# Ranking minibinder variants against an Apple domain protein

The starting design is a 90-residue helical minibinder with no reliably modelled position on its target, an Apple domain-containing protein from Peronosporaceae. All structures and binding outcomes here are computed, not measured.

Target sequence: MRTLSVAAATIALLSGLSDAACPNASHGKCGDASAPECCQDGNYCMPWASGYYQCLPLPSQCARQFTGYDFYGGDIKTITGLQPGDCCATCLATSGCLAYTFLNEYQGTTACFLKAGMGQPRKVAGAISAVVDGYTSDQDHTPKRRLQGDEPRFEIPELS

Starting design: QAGGGKYKDPEFQEEMKKLFRRLLRRVRRARSPEDRERRMNFLRNKVRLFMEAVREMAAGEDPAEVDELIMEILEDAIPDPEDLEEVLSQ

A model of the two together, with the target as the first chain:
Amino acid sequence: MRTLSVAAATIALLSGLSDAACPNASHGKCGDASAPECCQDGNYCMPWASGYYQCLPLPSQCARQFTGYDFYGGDIKTITGLQPGDCCATCLATSGCLAYTFLNEYQGTTACFLKAGMGQPRKVAGAISAVVDGYTSDQDHTPKRRLQGDEPRFEIPELS
Amino acid sequence: QAGGGKYKDPEFQEEMKKLFRRLLRRVRRARSPEDRERRMNFLRNKVRLFMEAVREMAAGEDPAEVDELIMEILEDAIPDPEDLEEVLSQ
Repeated sequence: MRTLSVAAATIALLSGLSDAACPNASHGKCGDASAPECCQDGNYCMPWASGYYQCLPLPSQCARQFTGYDFYGGDIKTITGLQPGDCCATCLATSGCLAYTFLNEYQGTTACFLKAGMGQPRKVAGAISAVVDGYTSDQDHTPKRRLQGDEPRFEIPELS
Repeated sequence: QAGGGKYKDPEFQEEMKKLFRRLLRRVRRARSPEDRERRMNFLRNKVRLFMEAVREMAAGEDPAEVDELIMEILEDAIPDPEDLEEVLSQ
């Protein structure tokens, strides 16, 4: 047992463990489209609506979730009508899929955009993207943004 | 602070009702039977996700009380019994 009087840092460690960094617990609110917030470990911030994002348990095998981002480009196929957690399983079952973007509201439905990699990440309110567990940049052959005026030899732009 | 209390948060409930009302309006504005089915499936998926989340948060609580709250939220957002039945059917 460590004494609290050892240092101010000791007091901060004892009183501030974990809760101050990402206080939003499983199933708690994690902000909204204007200001997404982080969730406690084991959870991700899922966009229910523009006014309410909620921490949900991570899907199996896609622990790295990026709320508020679209992974532009590299599209393999689009699956509609799925819950965001189902995007992970679907990506894992799809040849070449290393990442996905989920849009909660896309043409009157949900959409999982299965991707060959991270492509060109862009901040997009209401989007959430992820990579499959074990993803490394060495596996990712999607075109990346380069110096001004230059693009990789092949670019697969995402259509709006 | 246990997960069991957060589904009772009035802000959570009101935002879910707003979402379901907006989605039901989108179903009603569909221009074809195919478009309507896509929009209805989106609403069904959101309702399913909502119910799953509430039941996970409420694990260990009285199931009858949990189901009552779920239905209260859904009935408020989707007051037509025929629409609600359609949303809850698979």

Each mutant is built from and compared with the working design, the best-ranked sequence up to that point. Target residues are labelled as such; all others belong to the binder.

## 1. Arg22→Tyr and Met57→Thr

In the Arg22→Tyr, Met57→Thr mutant, the predicted interaction with the target is weakened. Helix 1 loses a positive charge, and helix 2 trades a flexible side chain for a short, branched one. Neither design docks reliably, so contacts cannot explain the result. The starting sequence remains the working design.

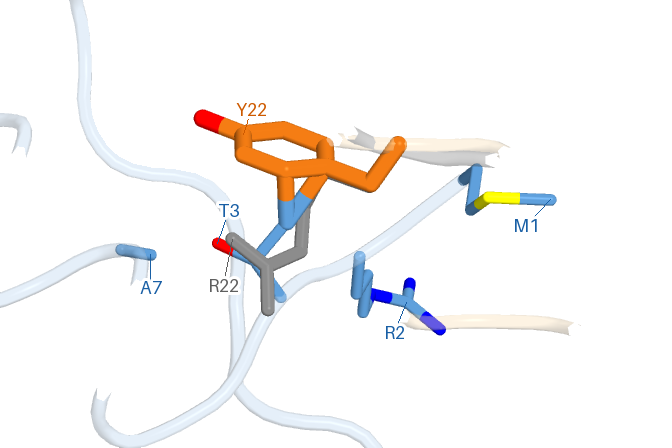
Arg22→Tyr is shown with the old binder laid onto the new pose, the old side chain gray, the new one orange, and target Met1, Arg2, Thr3 and Ala7 blue. In every panel, a dashed line is a polar contact in that particular model; a bond that most other predictions lack is treated as absent in the text.

## 2. Phe50→Arg and Met57→Tyr

Taken together, Phe50→Arg and Met57→Tyr appear to disfavor binding in the model. Both lie in helix 2, where they exchange nonpolar side chains for a charge and a bulky ring. Placement is still too uncertain to suggest a cause, and neither is kept.

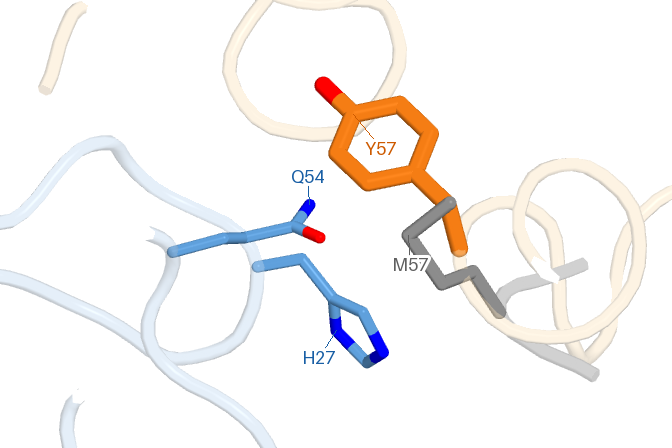
Met57→Tyr is shown with target His27 and Gln54, with the old binder laid onto the new pose.

## 3. Leu49→Phe

After Leu49→Phe, the binder is predicted to show a large gain in affinity over the working design. It now takes a well-defined position, with Phe49 of helix 2 against target Met46, Trp48, Leu56 and Gln83. The first three form a hydrophobic patch on the target's strands, which a broad aromatic ring probably covers better than leucine does. Phe49 is carried forward.

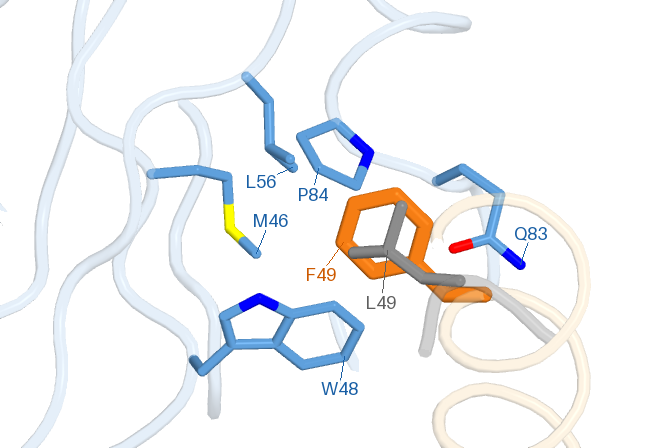
Leu49→Phe is shown with target Met46, Trp48, Leu56, Gln83 and Pro84.

## 4. Met57→Tyr

In the Met57→Tyr mutant, the modelled interaction is greatly weakened. Met57 rests against target His27, whereas with tyrosine the binder has no dependable placement. Flexible methionine may fit against this target loop in a way that a rigid ring cannot. Met57 stays.

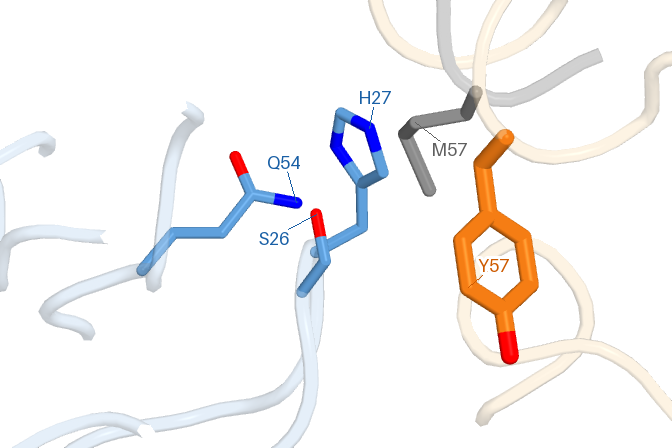
Met57→Tyr is shown with target Ser26, His27 and Gln54.

## 5. Asn45→Ser and Glu52→Arg

As a pair, Asn45→Ser and Glu52→Arg in helix 2 are predicted to disfavor binding. Asn45 hydrogen-bonds to the backbone of target Gly81, while serine bonds to target Gln83 instead. Glu52 has no consistent partner, and arginine forms a salt bridge with target Asp86. Elsewhere, Glu56 loses its hydrogen bond to target His27. The new polar contacts apparently do not repay those lost, and the pair is dropped.

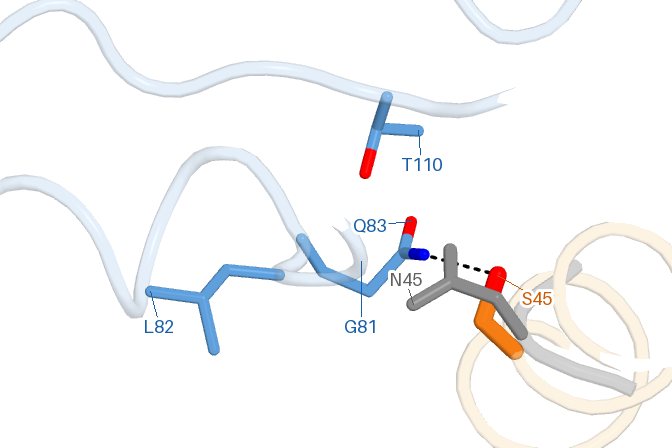
Asn45→Ser is shown with target Gly81, Leu82, Gln83 and Thr110.

## 6. Glu11→Ser and Glu52→Tyr

After Glu11→Ser and Glu52→Tyr, a large loss in affinity is expected. Glu11 in helix 1 forms a salt bridge with target Lys29 and lies against target Tyr52; the mutant cannot be placed with confidence. Losing the charge pair is a plausible cause, since Glu52 makes no lasting contact, but the new tyrosine could also interfere. Both glutamates stay.

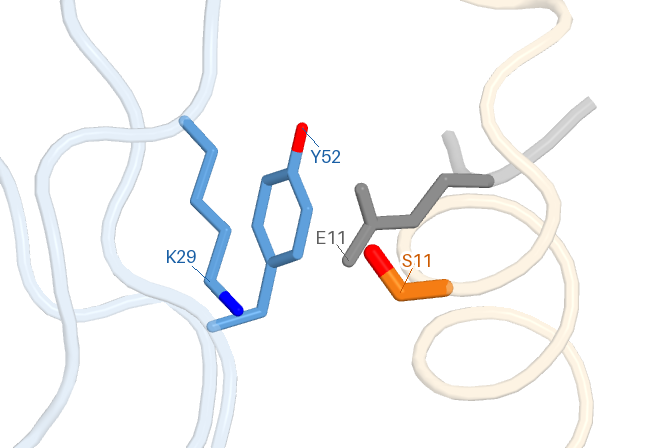
Glu11→Ser is shown with target Lys29 and Tyr52.

## 7. Glu11→Arg

In the Glu11→Arg mutant, the computed interaction is much weaker. Arginine only grazes target Lys29, leaving neither the salt bridge nor the contact with target Tyr52. Leu19 reaches target Trp48, but Ala53 loses its packing there and Glu56 its hydrogen bond to target His27. This single substitution suggests that position 11 needs a negative charge opposite the lysine. Glu11 is retained.

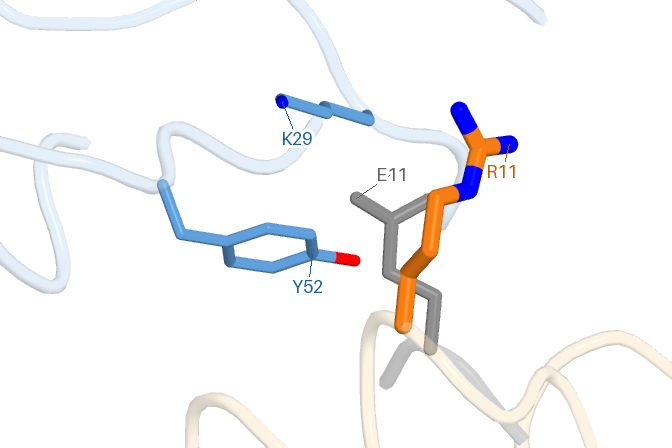
Glu11→Arg is shown with target Lys29 and Tyr52.

## 8. Arg38→His

Taken on its own, Arg38→His appears binding-neutral in the model. Arg38 in helix 2 just brushes target Gln107 and Gly108; histidine hydrogen-bonds to the backbone of the former and sits against the latter. These closer contacts bring no clear advantage, perhaps because the loop is equally well satisfied by water. The working design keeps Arg38.

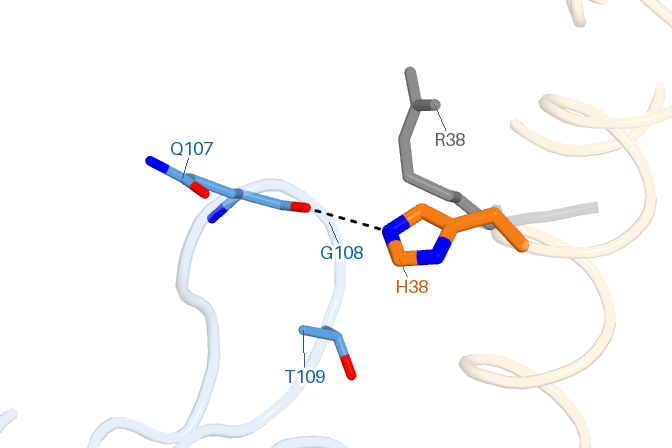
Arg38→His is shown with target Gln107, Gly108 and Thr109.

## 9. Met16→Tyr

After Met16→Tyr, the binder is predicted to lose affinity. Met16 in helix 1 touches target Trp48 and Tyr52. Tyrosine keeps the first contact but swaps the second for packing and a hydrogen bond with target Gln54. Leu19 and Lys46 also meet target Trp48, while Lys6, Phe12 and Phe49 part from target His27, Tyr52 and Met46, respectively. Accommodating the larger ring seems to disturb the surrounding fit, and Met16 stays.

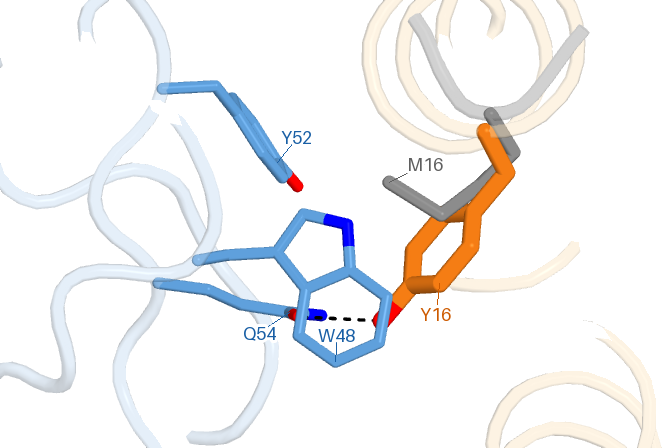
Met16→Tyr is shown with target Trp48, Tyr52 and Gln54.

## 10. Phe42→His

In the Phe42→His mutant, the predicted interaction is strengthened. Phe42 in helix 2 lies on target Thr109 and Thr110, whereas histidine lies on target Gly108 and Thr109. Ala53 also loosens from target Trp48. The contacts alone do not explain the gain, though a smaller, polar ring may better suit this polar loop. His42 joins the working design.

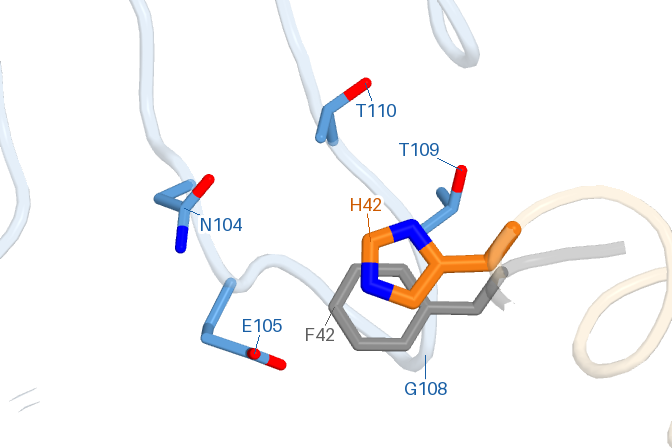
Phe42→His is shown with target Asn104, Glu105, Gly108, Thr109 and Thr110.

## 11. Met16→Tyr and Phe49→Ala

Together, Met16→Tyr and Phe49→Ala appear to strongly disfavor modelled binding. In the working design, Met16 meets target Trp48 and Tyr52, and Phe49 covers target Met46, Trp48, Leu56, Gln83 and Pro84. The mutant has no settled placement. Alanine probably leaves the hydrophobic patch uncovered, but Tyr16 is already unfavorable in mutant 9, so both may contribute. Neither is kept.

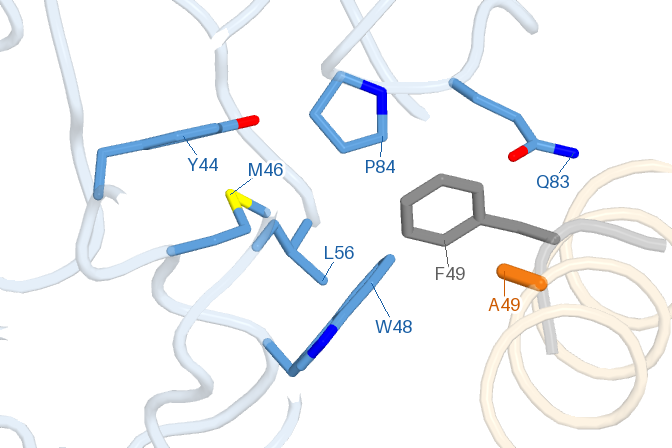
Phe49→Ala is shown with target Tyr44, Met46, Trp48, Leu56, Gln83 and Pro84.

## 12. Gln1→Ala and Met16→Val

After Gln1→Ala and Met16→Val, computed affinity falls sharply. Gln1, in the terminal loop, has no stable target contact, while Met16 reaches target Trp48 and Tyr52. With both replaced, docking becomes uncertain. Valine may be too short for those rings and is less suited to a helix, although its effect is not isolated. The working design is unchanged.

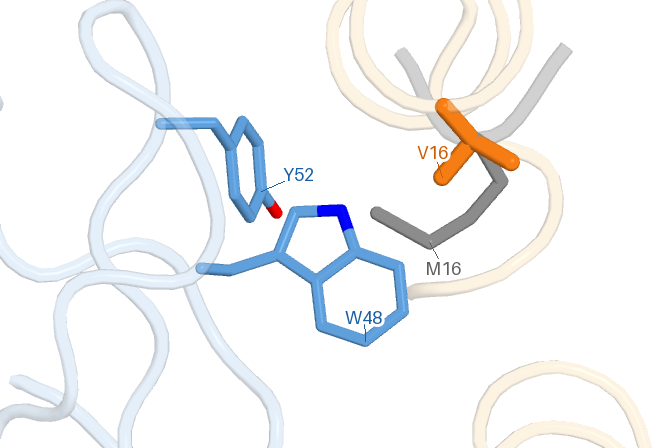
Met16→Val is shown with target Trp48 and Tyr52.

## 13. Arg26→His and Ala53→Val

In the Arg26→His, Ala53→Val mutant, the modelled interaction is strengthened. In helix 2, Ala53 scarcely reaches target Trp48 and Leu56, while valine packs against both. In helix 1, Arg26 gives up its salt bridge with target Glu105 and histidine finds no steady partner, but Arg22 takes over the bridge.

Lys6 also gains a hydrogen bond to the backbone of target Ser26, Arg38 meets target Thr109, and Met16 leaves target Tyr52. Fuller coverage of the hydrophobic patch is a plausible benefit, though neither substitution is tested alone. Both are carried forward.

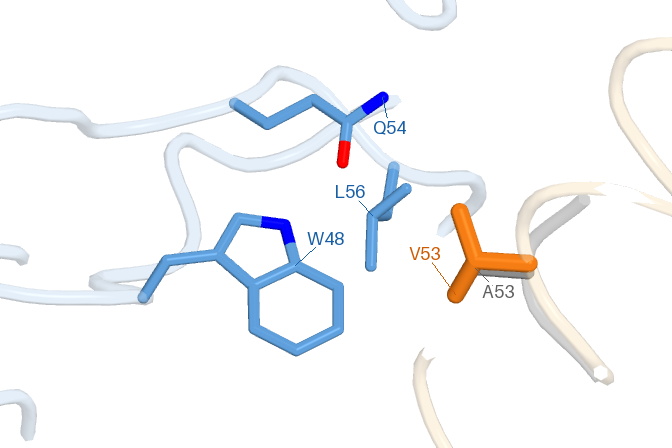
Ala53→Val is shown with target Trp48, Gln54 and Leu56.

## 14. His42→Tyr

On its own, His42→Tyr is predicted to disfavor binding. His42 by now hydrogen-bonds to target Glu105 and the backbone of target Asn104, besides touching target Gly108 and Thr109. Tyrosine keeps all but the bond to the glutamate and adds contact with target Thr110. Met16 regains target Tyr52 and Leu19 meets target Trp48, while Lys6 leaves target His27. As in mutant 10, this loop seems to prefer a compact polar ring to a larger one. His42 stays.

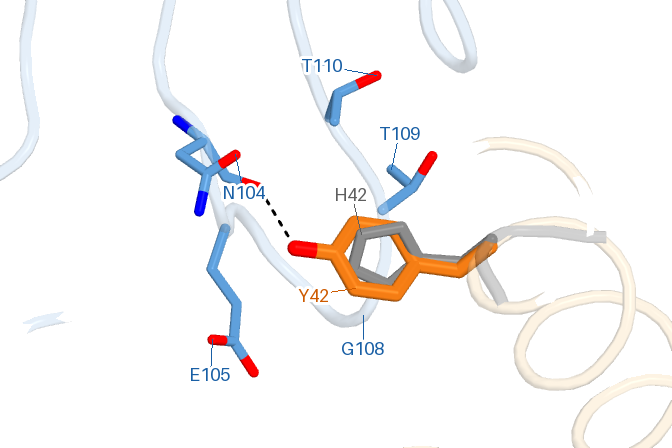
His42→Tyr is shown with target Asn104, Glu105, Gly108, Thr109 and Thr110.

## 15. Phe49→Tyr and Phe50→Ser

After Phe49→Tyr and Phe50→Ser, the binder is expected to lose affinity. Tyr49 touches target Trp48, Gln83 and Pro84 but lacks phenylalanine's contacts with target Met46 and Leu56. Ser50, like Phe50, touches target Trp48.

The binder shifts: Asp9 hydrogen-bonds to target Tyr52, and Phe12 and Leu19 meet target Trp48. Lys6 releases target Ser26 and His27, and Arg38 loses its bond to the backbone of target Gln107. The tyrosine hydroxyl may fit the nonpolar patch poorly, and serine offers less packing surface, but the two effects cannot be separated. Neither substitution is kept.

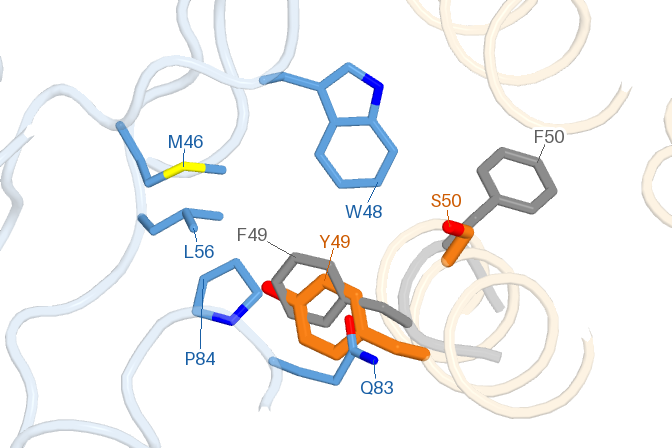
Phe49→Tyr and Phe50→Ser are shown with target Met46, Trp48, Leu56, Gln83 and Pro84.

## The final design and what the target wants

Mutant 13 is the best overall, carrying Arg26→His, Phe42→His, Leu49→Phe and Ala53→Val. It has a confidently modelled interface and is predicted to bind far better than the starting design.

Final design: QAGGGKYKDPEFQEEMKKLFRRLLRHVRRARSPEDRERRMNHLRNKVRFFMEVVREMAAGEDPAEVDELIMEILEDAIPDPEDLEEVLSQ

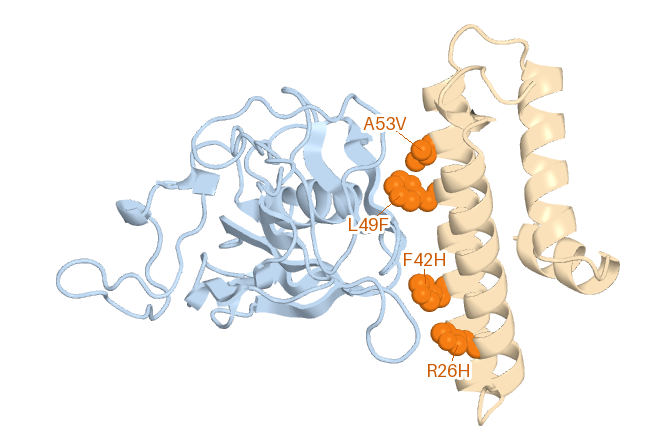
The final complex is shown with the target pale blue, the binder pale orange, and side chains that differ from the start as orange spheres.

The predictions favor a nonpolar face over target Met46, Trp48 and Leu56. Phenylalanine at binder position 49 is its best-supported element, joined by Val53, Phe50 and Met16. Around it, they favor an acidic residue at 11 opposite target Lys29, histidine at 42 against the target loop from Asn104 to Thr109, and flexible methionine at 57 beside target His27. Further polar links, whose individual value is untested, join Arg22 to target Glu105, Asn45 to target Gly81, and Lys46 to target Gln83 and Asn104.

The predictions argue against a positive charge at 11, tyrosine at 16 or 57, and phenylalanine or tyrosine at 42. Shortening residue 16, or placing alanine or tyrosine at 49, also looks unfavorable, though only paired substitutions support this. Throughout, a new hydrogen bond or salt bridge is no guarantee of better predicted binding, especially when existing contacts are lost to make it.